# Nanobody design against an ArsR family transcriptional regulator

Target, an ArsR family protein: MEKEVKVLKALAHPIRLKIIKKLSHGELCVCKLSEDVEFTQSNLSQHLRILKDAEILKARKEGMWTYYSITNNKILDIISMIENLK

Starting nanobody: DVQLVESGGGSVQAGGSLRLSCAASGRTFSDMVMAWFRQAPGKEREFVVAIDVDGGSTSYADSVKGRFTISVDNAKDTVYLQMNSLKPEDTAVYYCAAGDMGGDPEDPFKYWGLGTQVTVSS

Predicted structure:
Amino acid sequence: MEKEVKVLKALAHPIRLKIIKKLSHGELCVCKLSEDVEFTQSNLSQHLRILKDAEILKARKEGMWTYYSITNNKILDIISMIENLK
Amino acid sequence: DVQLVESGGGSVQAGGSLRLSCAASGRTFSDMVMAWFRQAPGKEREFVVAIDVDGGSTSYADSVKGRFTISVDNAKDTVYLQMNSLKPEDTAVYYCAAGDMGGDPEDPFKYWGLGTQVTVSS
Repeated sequence: MEKEVKVLKALAHPIRLKIIKKLSHGELCVCKLSEDVEFTQSNLSQHLRILKDAEILKARKEGMWTYYSITNNKILDIISMIENLK
Repeated sequence: DVQLVESGGGSVQAGGSLRLSCAASGRTFSDMVMAWFRQAPGKEREFVVAIDVDGGSTSYADSVKGRFTISVDNAKDTVYLQMNSLKPEDTAVYYCAAGDMGGDPEDPFKYWGLGTQVTVSS
């Protein structure tokens, strides 16, 4: 139950949901994620750390950049089901 | 606390050149990644180029490769962006950004300047 709660807490933020959706088509470097002003004004590093600690995202370092990607695309299905609740 | 101040913006004809400067104060920027981003009217902010100050590694957006060159003067804590062969599409406000990504690879750009306008006329 502790892992499931951690995932739900990580999803419970509008910026973190937007980050996940931005990554829906593949991995992005932190340079590309930093193009979004809303992300950089909202402590992007803390949000990425929360998502990585919840294993929603994974990170790899290549050259000077950290690249982020979705660990399991089922997280997108969960978000979509939440969006469809009425 | 780091403050970033851009200068060197202005108007130039297509094919011309400009050199932007970004002066850092508050700490030396060794161990930092320094970058330029730009934002054209009605568009999202775009990554342009970055340099790992200590290692000298650079990363350029494809749209500027071969035309723009980033460099560092550590004695002055200043980053330069040499912009050659300028096109109307390069018209934007250019922002200097900095982060300690060498020490914490998950720490994206925390410090931002106020920007300098670059206008390229056809």

The site includes target residues in helices (Val30, Ser34, Glu35, Ser45, Arg49, Lys52), in strands (Lys61, Trp65, Thr66, Tyr68) and in a loop (Met64). Initially, the binder's framework lies against the region from Cys31 to Thr40, CDR1 and CDR2 meet Met64 and Trp65, and CDR3 forms salt bridges with Arg49 and Lys52.

All structures and binding outcomes here come from computer modeling, not experiment. Each design is compared with its parent, the best design so far. Residues are numbered sequentially along each chain, not by an antibody scheme.

## CDR3 and the neighboring CDR2

What does D107S do in CDR3?

Prediction: Binding is essentially unchanged, and the parent stays. Asp and Ser both only graze target Ser45, so the charge seems to matter little.

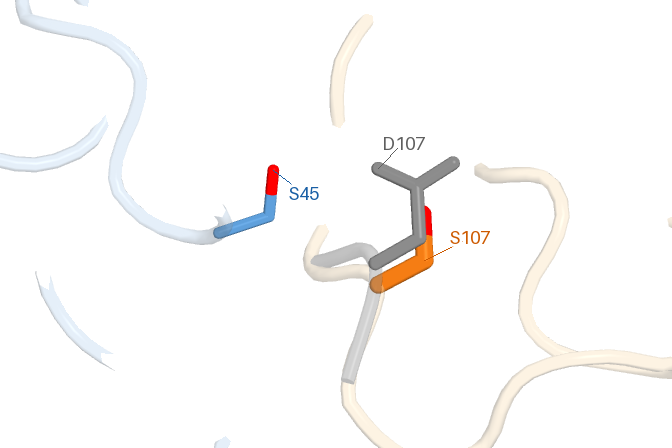
D107S beside target Ser45, with the old side chain gray, the new one orange and target residues blue. The close-ups each come from a single predicted structure, whose polar contacts are dashed; the text counts only contacts that most of the models share.

What follows from A50S and S59M in CDR2 with D104L and P105R in CDR3?

Prediction: Affinity falls sharply, and no reliable pose emerges. In the parent, binder Ala50 and Ser59 rest on target Trp65, Ser59 also hydrogen-bonds to it, and Asp104 pairs with target Arg49. Any of the four mutations could be responsible.

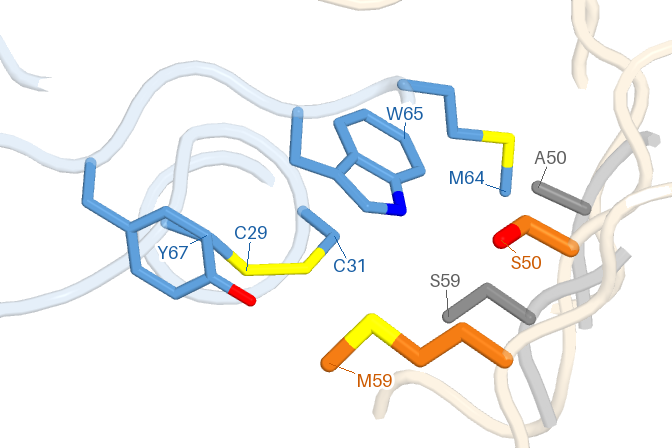
S59M and A50S near target Cys31, Met64 and Trp65.

What about D104E alone?

Prediction: Binding improves, and this design becomes the parent. The salt bridge moves from target Arg49 to Lys52. Both side chains are acidic, so the gain presumably reflects geometry rather than charge.

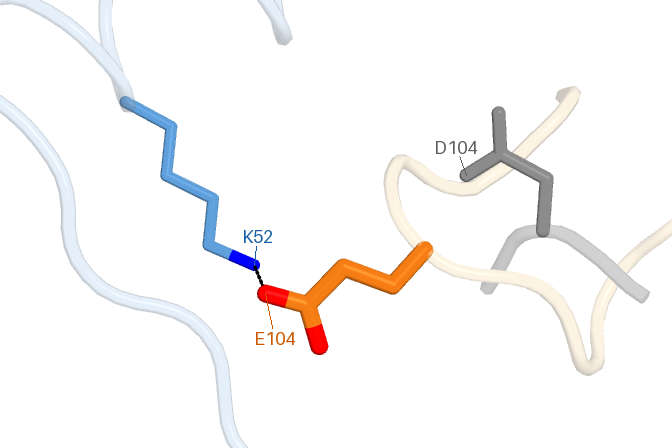
D104E with target Lys52, the old binder overlaid on the new pose.

How does S59H fare in CDR2?

Prediction: Binding is greatly reduced, with no dependable pose. Serine fits against target Met64 and Trp65 and hydrogen-bonds to the latter. A histidine ring may be too bulky, as methionine may have been earlier.

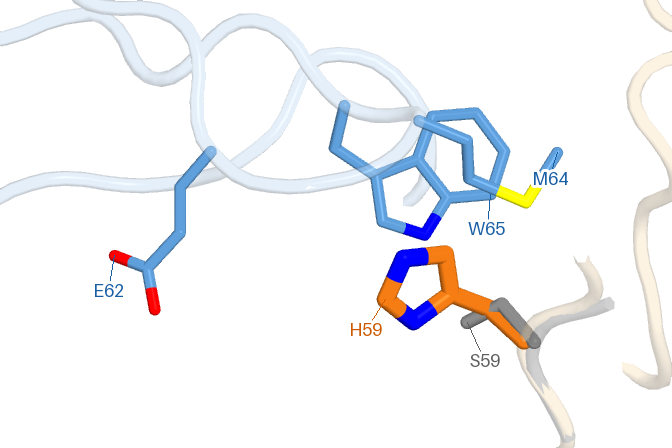
S59H overlaid on the earlier pose, near target Glu62, Met64 and Trp65.

What happens with D52W in CDR2 and G103E in CDR3?

Prediction: The effect is strongly negative. Trp52 merely brushes target Met64, as Asp did, and Glu103 finds no lasting partner. The pose shifts, and CDR3 loses contacts with target Ser45, Arg49 and Thr66, though it is unclear which mutation moves it.

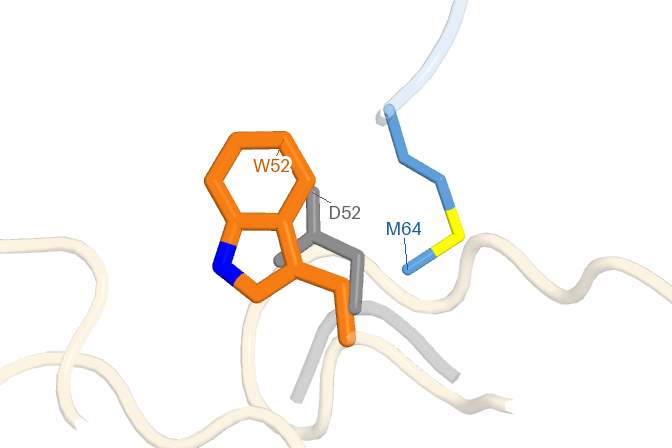
D52W beside target Met64.

## The surface around target Val30 and Trp65

What do P108I and F109N do in CDR3?

Prediction: Together they impair binding severely. Ile108 keeps target Val30 but trades Ser45 for Trp65. Asn109 hydrogen-bonds to target Ser34 and gives up phenylalanine's packing on Trp65. Losing that nonpolar contact may be the cost, though neither mutation is tested alone.

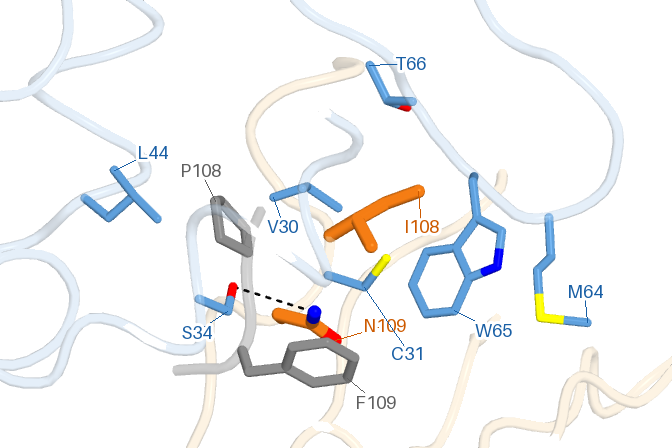
P108I and F109N near target Val30, Ser34 and Trp65.

How does V33L in CDR1 combine with E104A?

Prediction: Affinity drops steeply. Leu33 reaches target Trp65 as well as Met64, while Ala104 loses the Lys52 salt bridge. Nearby, binder Pro105 leaves target Arg49, and the loop's hydrogen bonds to Thr66 and Tyr68 rearrange. The two effects cannot be separated.

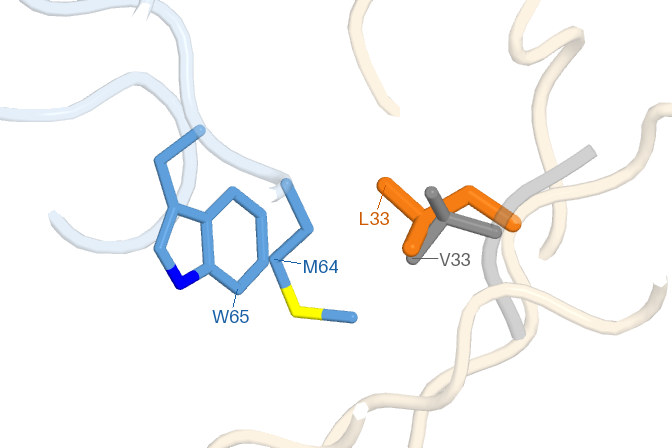
V33L with target Met64 and Trp65.

What results from T58R in CDR2 with E106T, P108K and F109L?

Prediction: Binding is much weaker, and the pose is uncertain. The parent's Glu106 hydrogen-bonds to target Thr66 and Tyr68, and its Pro108 sits on Val30. A charged lysine could suit that nonpolar spot poorly, but it is only one suspect among four.

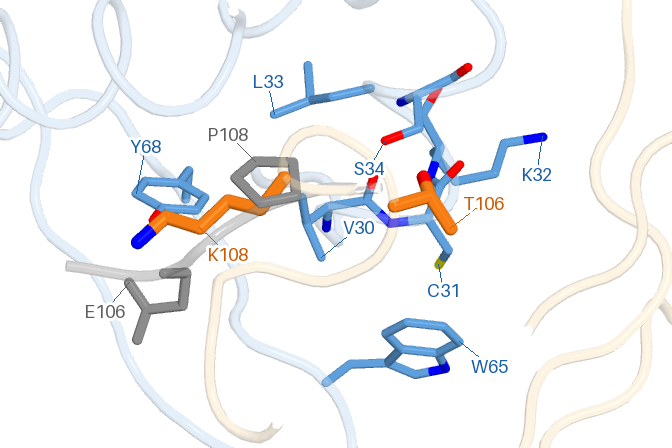
E106T and P108K overlaid on the earlier pose, with target Val30, Trp65 and Tyr68.

## CDR3 and the target's strands

What if CDR3 takes G103L, P105F, E106Q and P108D?

Prediction: The effect is strongly negative, and no convincing pose is found. Both prolines, which lie on target Arg49, Val30 and Ser45, are replaced along with a glycine. This may reshape the loop, and position 108 again receives a charge.

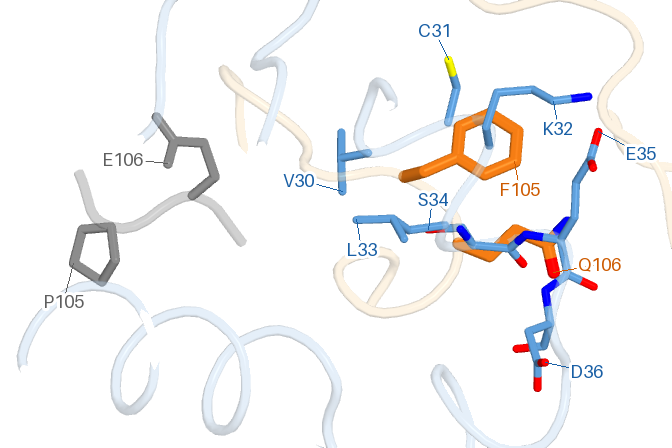
E106Q and P105F overlaid on the earlier pose, with target Val30, Cys31, Ser34 and Glu35.

And D31N in CDR1 with E106Q?

Prediction: Affinity rises, and both mutations carry forward. Gln106 keeps a hydrogen bond to target Thr66, loses the one to Tyr68, bonds to the backbone of Met64 and Thr66, and lies against Trp65. Unlike a carboxylate, its amide can donate hydrogen bonds. Binder position 31 has no stable contact either way, so Gln106 is the likelier, though unproven, cause.

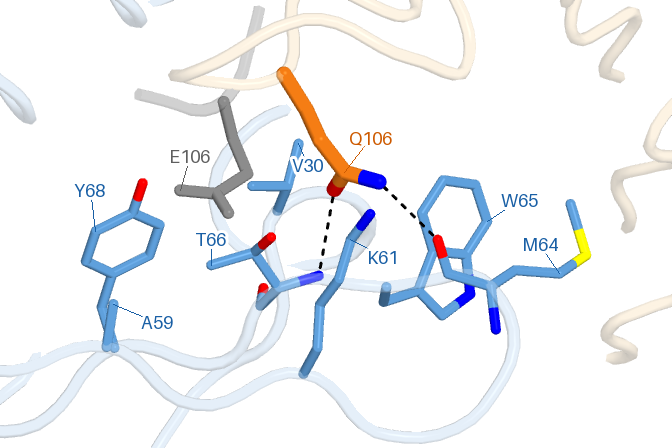
E106Q among target Met64, Trp65, Thr66 and Tyr68.

What does Q106I do here?

Prediction: Binding is reduced, so Gln stays. Isoleucine leans on target Lys61, but its side chain cannot hydrogen-bond. The bonds to Met64 and Thr66 disappear, which probably explains the loss in this loop arrangement.

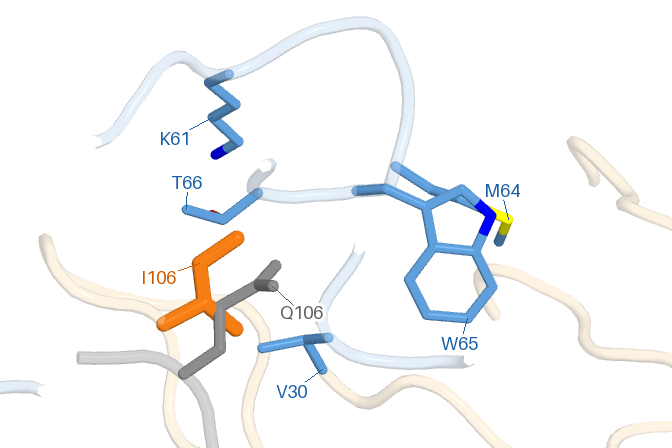
Q106I near target Lys61, Met64 and Thr66.

How do M101L, G103D, E104D and Q106G fare?

Prediction: They impair binding. Asp104 preserves the salt bridge to target Lys52, and Asp103 has no steady partner. Leu101 largely withdraws from target Met64, and Gly106 replaces glutamine's network with a backbone hydrogen bond to Tyr68. Either loss could contribute.

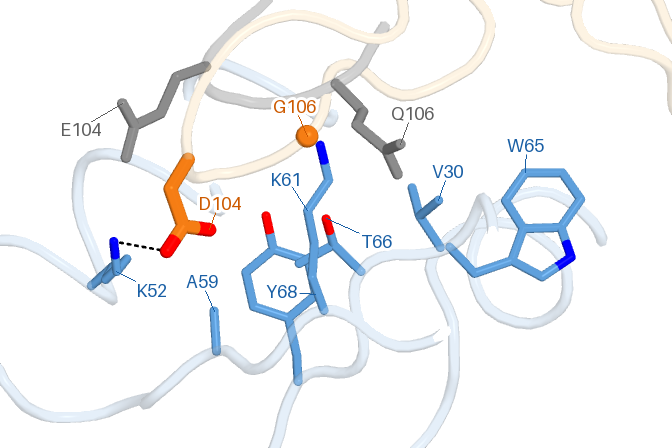
Q106G and E104D with target Lys52, Thr66 and Tyr68.

## CDR3 and the helix bearing target Ser45

What comes of G99M, E104N, P108V and F109L?

Prediction: The effect is positive, making this the new parent. Met99 adds packing on target Trp65, which Leu109 retains while leaving Cys31 and Ser34. Val108 keeps Val30 and moves from Trp65 to Leu44 and Ser45. Asn104 gives up the Lys52 salt bridge, so that pairing is dispensable here. Binder Gln106 now meets target Ser45 and Arg49. Better nonpolar fit is a plausible explanation, but no single mutation can take credit.

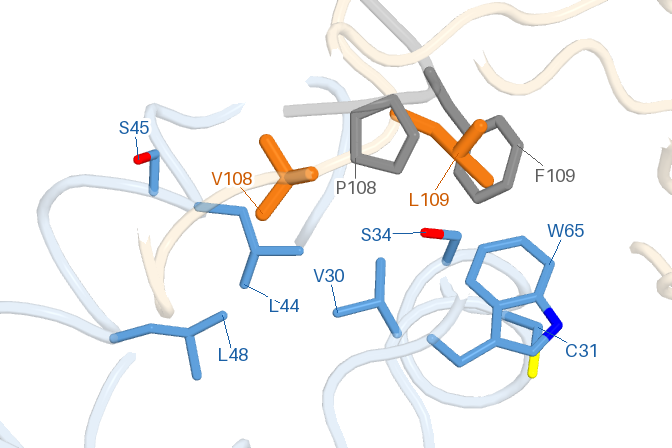
F109L and P108V among target Val30, Leu44, Ser45 and Trp65.

What about N104D, Q106W, V108W and L109M?

Prediction: Affinity falls a long way. Asp104 makes no salt bridge, and Met109 stays on target Trp65. Trp106 shifts to target Leu48 and Lys52, losing the backbone hydrogen bond to Ser45, while Trp108 keeps Val30 and Leu44 but also leaves Ser45. Two large rings may crowd the loop.

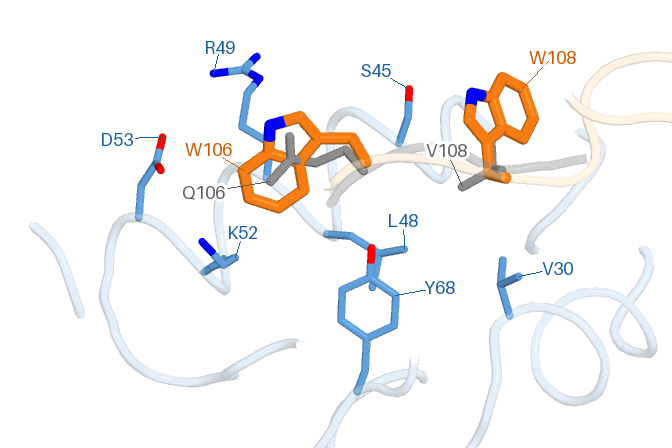
Q106W and V108W near target Val30, Ser45, Leu48 and Lys52.

How does S57E in CDR2 combine with Q106I?

Prediction: Binding is about the same, and the parent is kept. Glu57 settles against target Met64, and Ile106 against Ser45, Leu48, Arg49 and Tyr68. This packing may offset the lost hydrogen bond to Ser45 and binder Pro105's lost contacts with Lys52 and Tyr68. Isoleucine now has different neighbors than when it was tried alone.

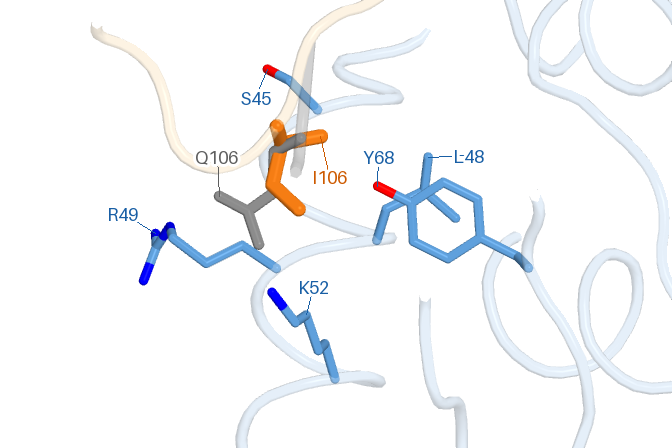
Q106I with target Ser45, Leu48, Arg49 and Tyr68.

What does K110D do in CDR3?

Prediction: Affinity falls, so Lys stays. Lysine has no persistent target contact, and aspartate only skims Ser45. Yet hydrogen bonds from binder Ser59 to target Trp65 and from Gln106 to Ser45 vanish, suggesting an indirect effect of the charge reversal.

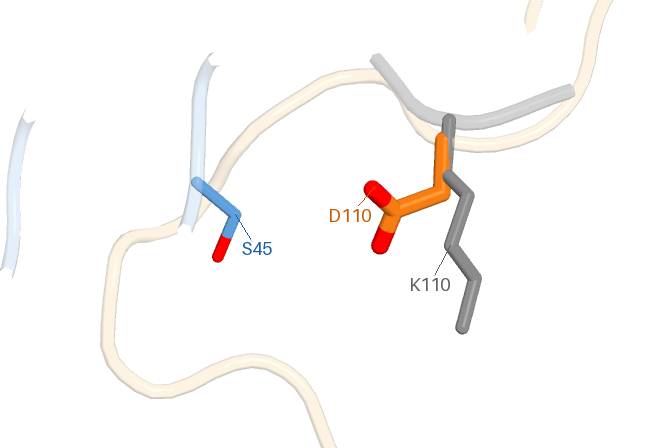
K110D beside target Ser45.

What happens with G55D in CDR2 and Q106I?

Prediction: The effect is neutral, and neither mutation is kept. Position 55 stays clear of the target. Ile106 again exchanges a hydrogen bond for packing on target Ser45, Leu48 and Arg49, while binder Pro105 loses Lys52 and Tyr68, an apparently even trade.

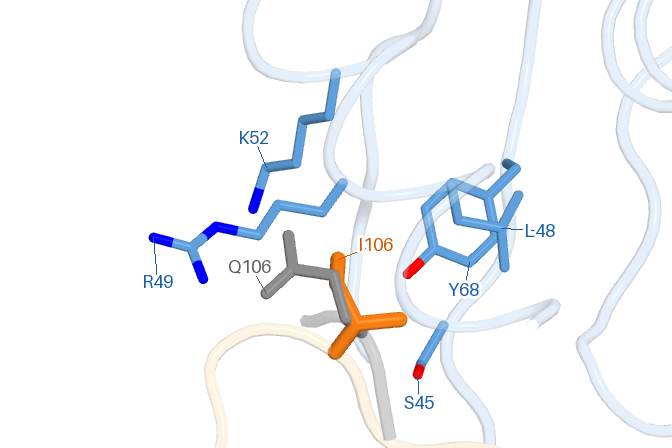
Q106I against target Ser45, Leu48 and Arg49.

## What this target wants

The best design differs from the start by D31N, G99M, D104N, E106Q, P108V and F109L. Its predicted binding is greatly improved, and its interface is modeled with confidence.

Final nanobody: DVQLVESGGGSVQAGGSLRLSCAASGRTFSNMVMAWFRQAPGKEREFVVAIDVDGGSTSYADSVKGRFTISVDNAKDTVYLQMNSLKPEDTAVYYCAAMDMGGNPQDVLKYWGLGTQVTVSS

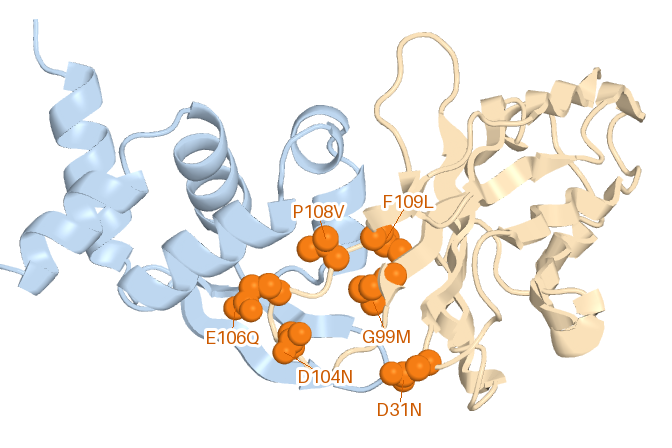
The final complex, with the target pale blue, the binder pale orange and the mutated side chains as orange spheres.

The predictions favor nonpolar cover for target Met64 and Trp65, supplied by binder Val33, Ala50, Met99, Met101 and Leu109. Position 59 appears to need a small hydrogen-bonding side chain such as serine. Position 108 suits a compact nonpolar one against target Val30 and Leu44, and Pro105 holds contacts with Lys52 and Tyr68. Glutamine serves at 106, with isoleucine tolerated when it faces Ser45 and Leu48. Position 104 need not be acidic.

The framework, never mutated, also carries the interface. Binder Phe37, Phe47 and Trp112 pack around target Cys31, Ser34, Glu35 and Thr40, Arg45 hydrogen-bonds to Ser34 and Thr40, and Glu44 pairs with Lys22.

The predictions argue against histidine at 59 and aspartate at 110. With less certainty, because these came in combinations, they also disfavor a charge at 108, asparagine at 109 and tryptophan at 52, 106 or 108.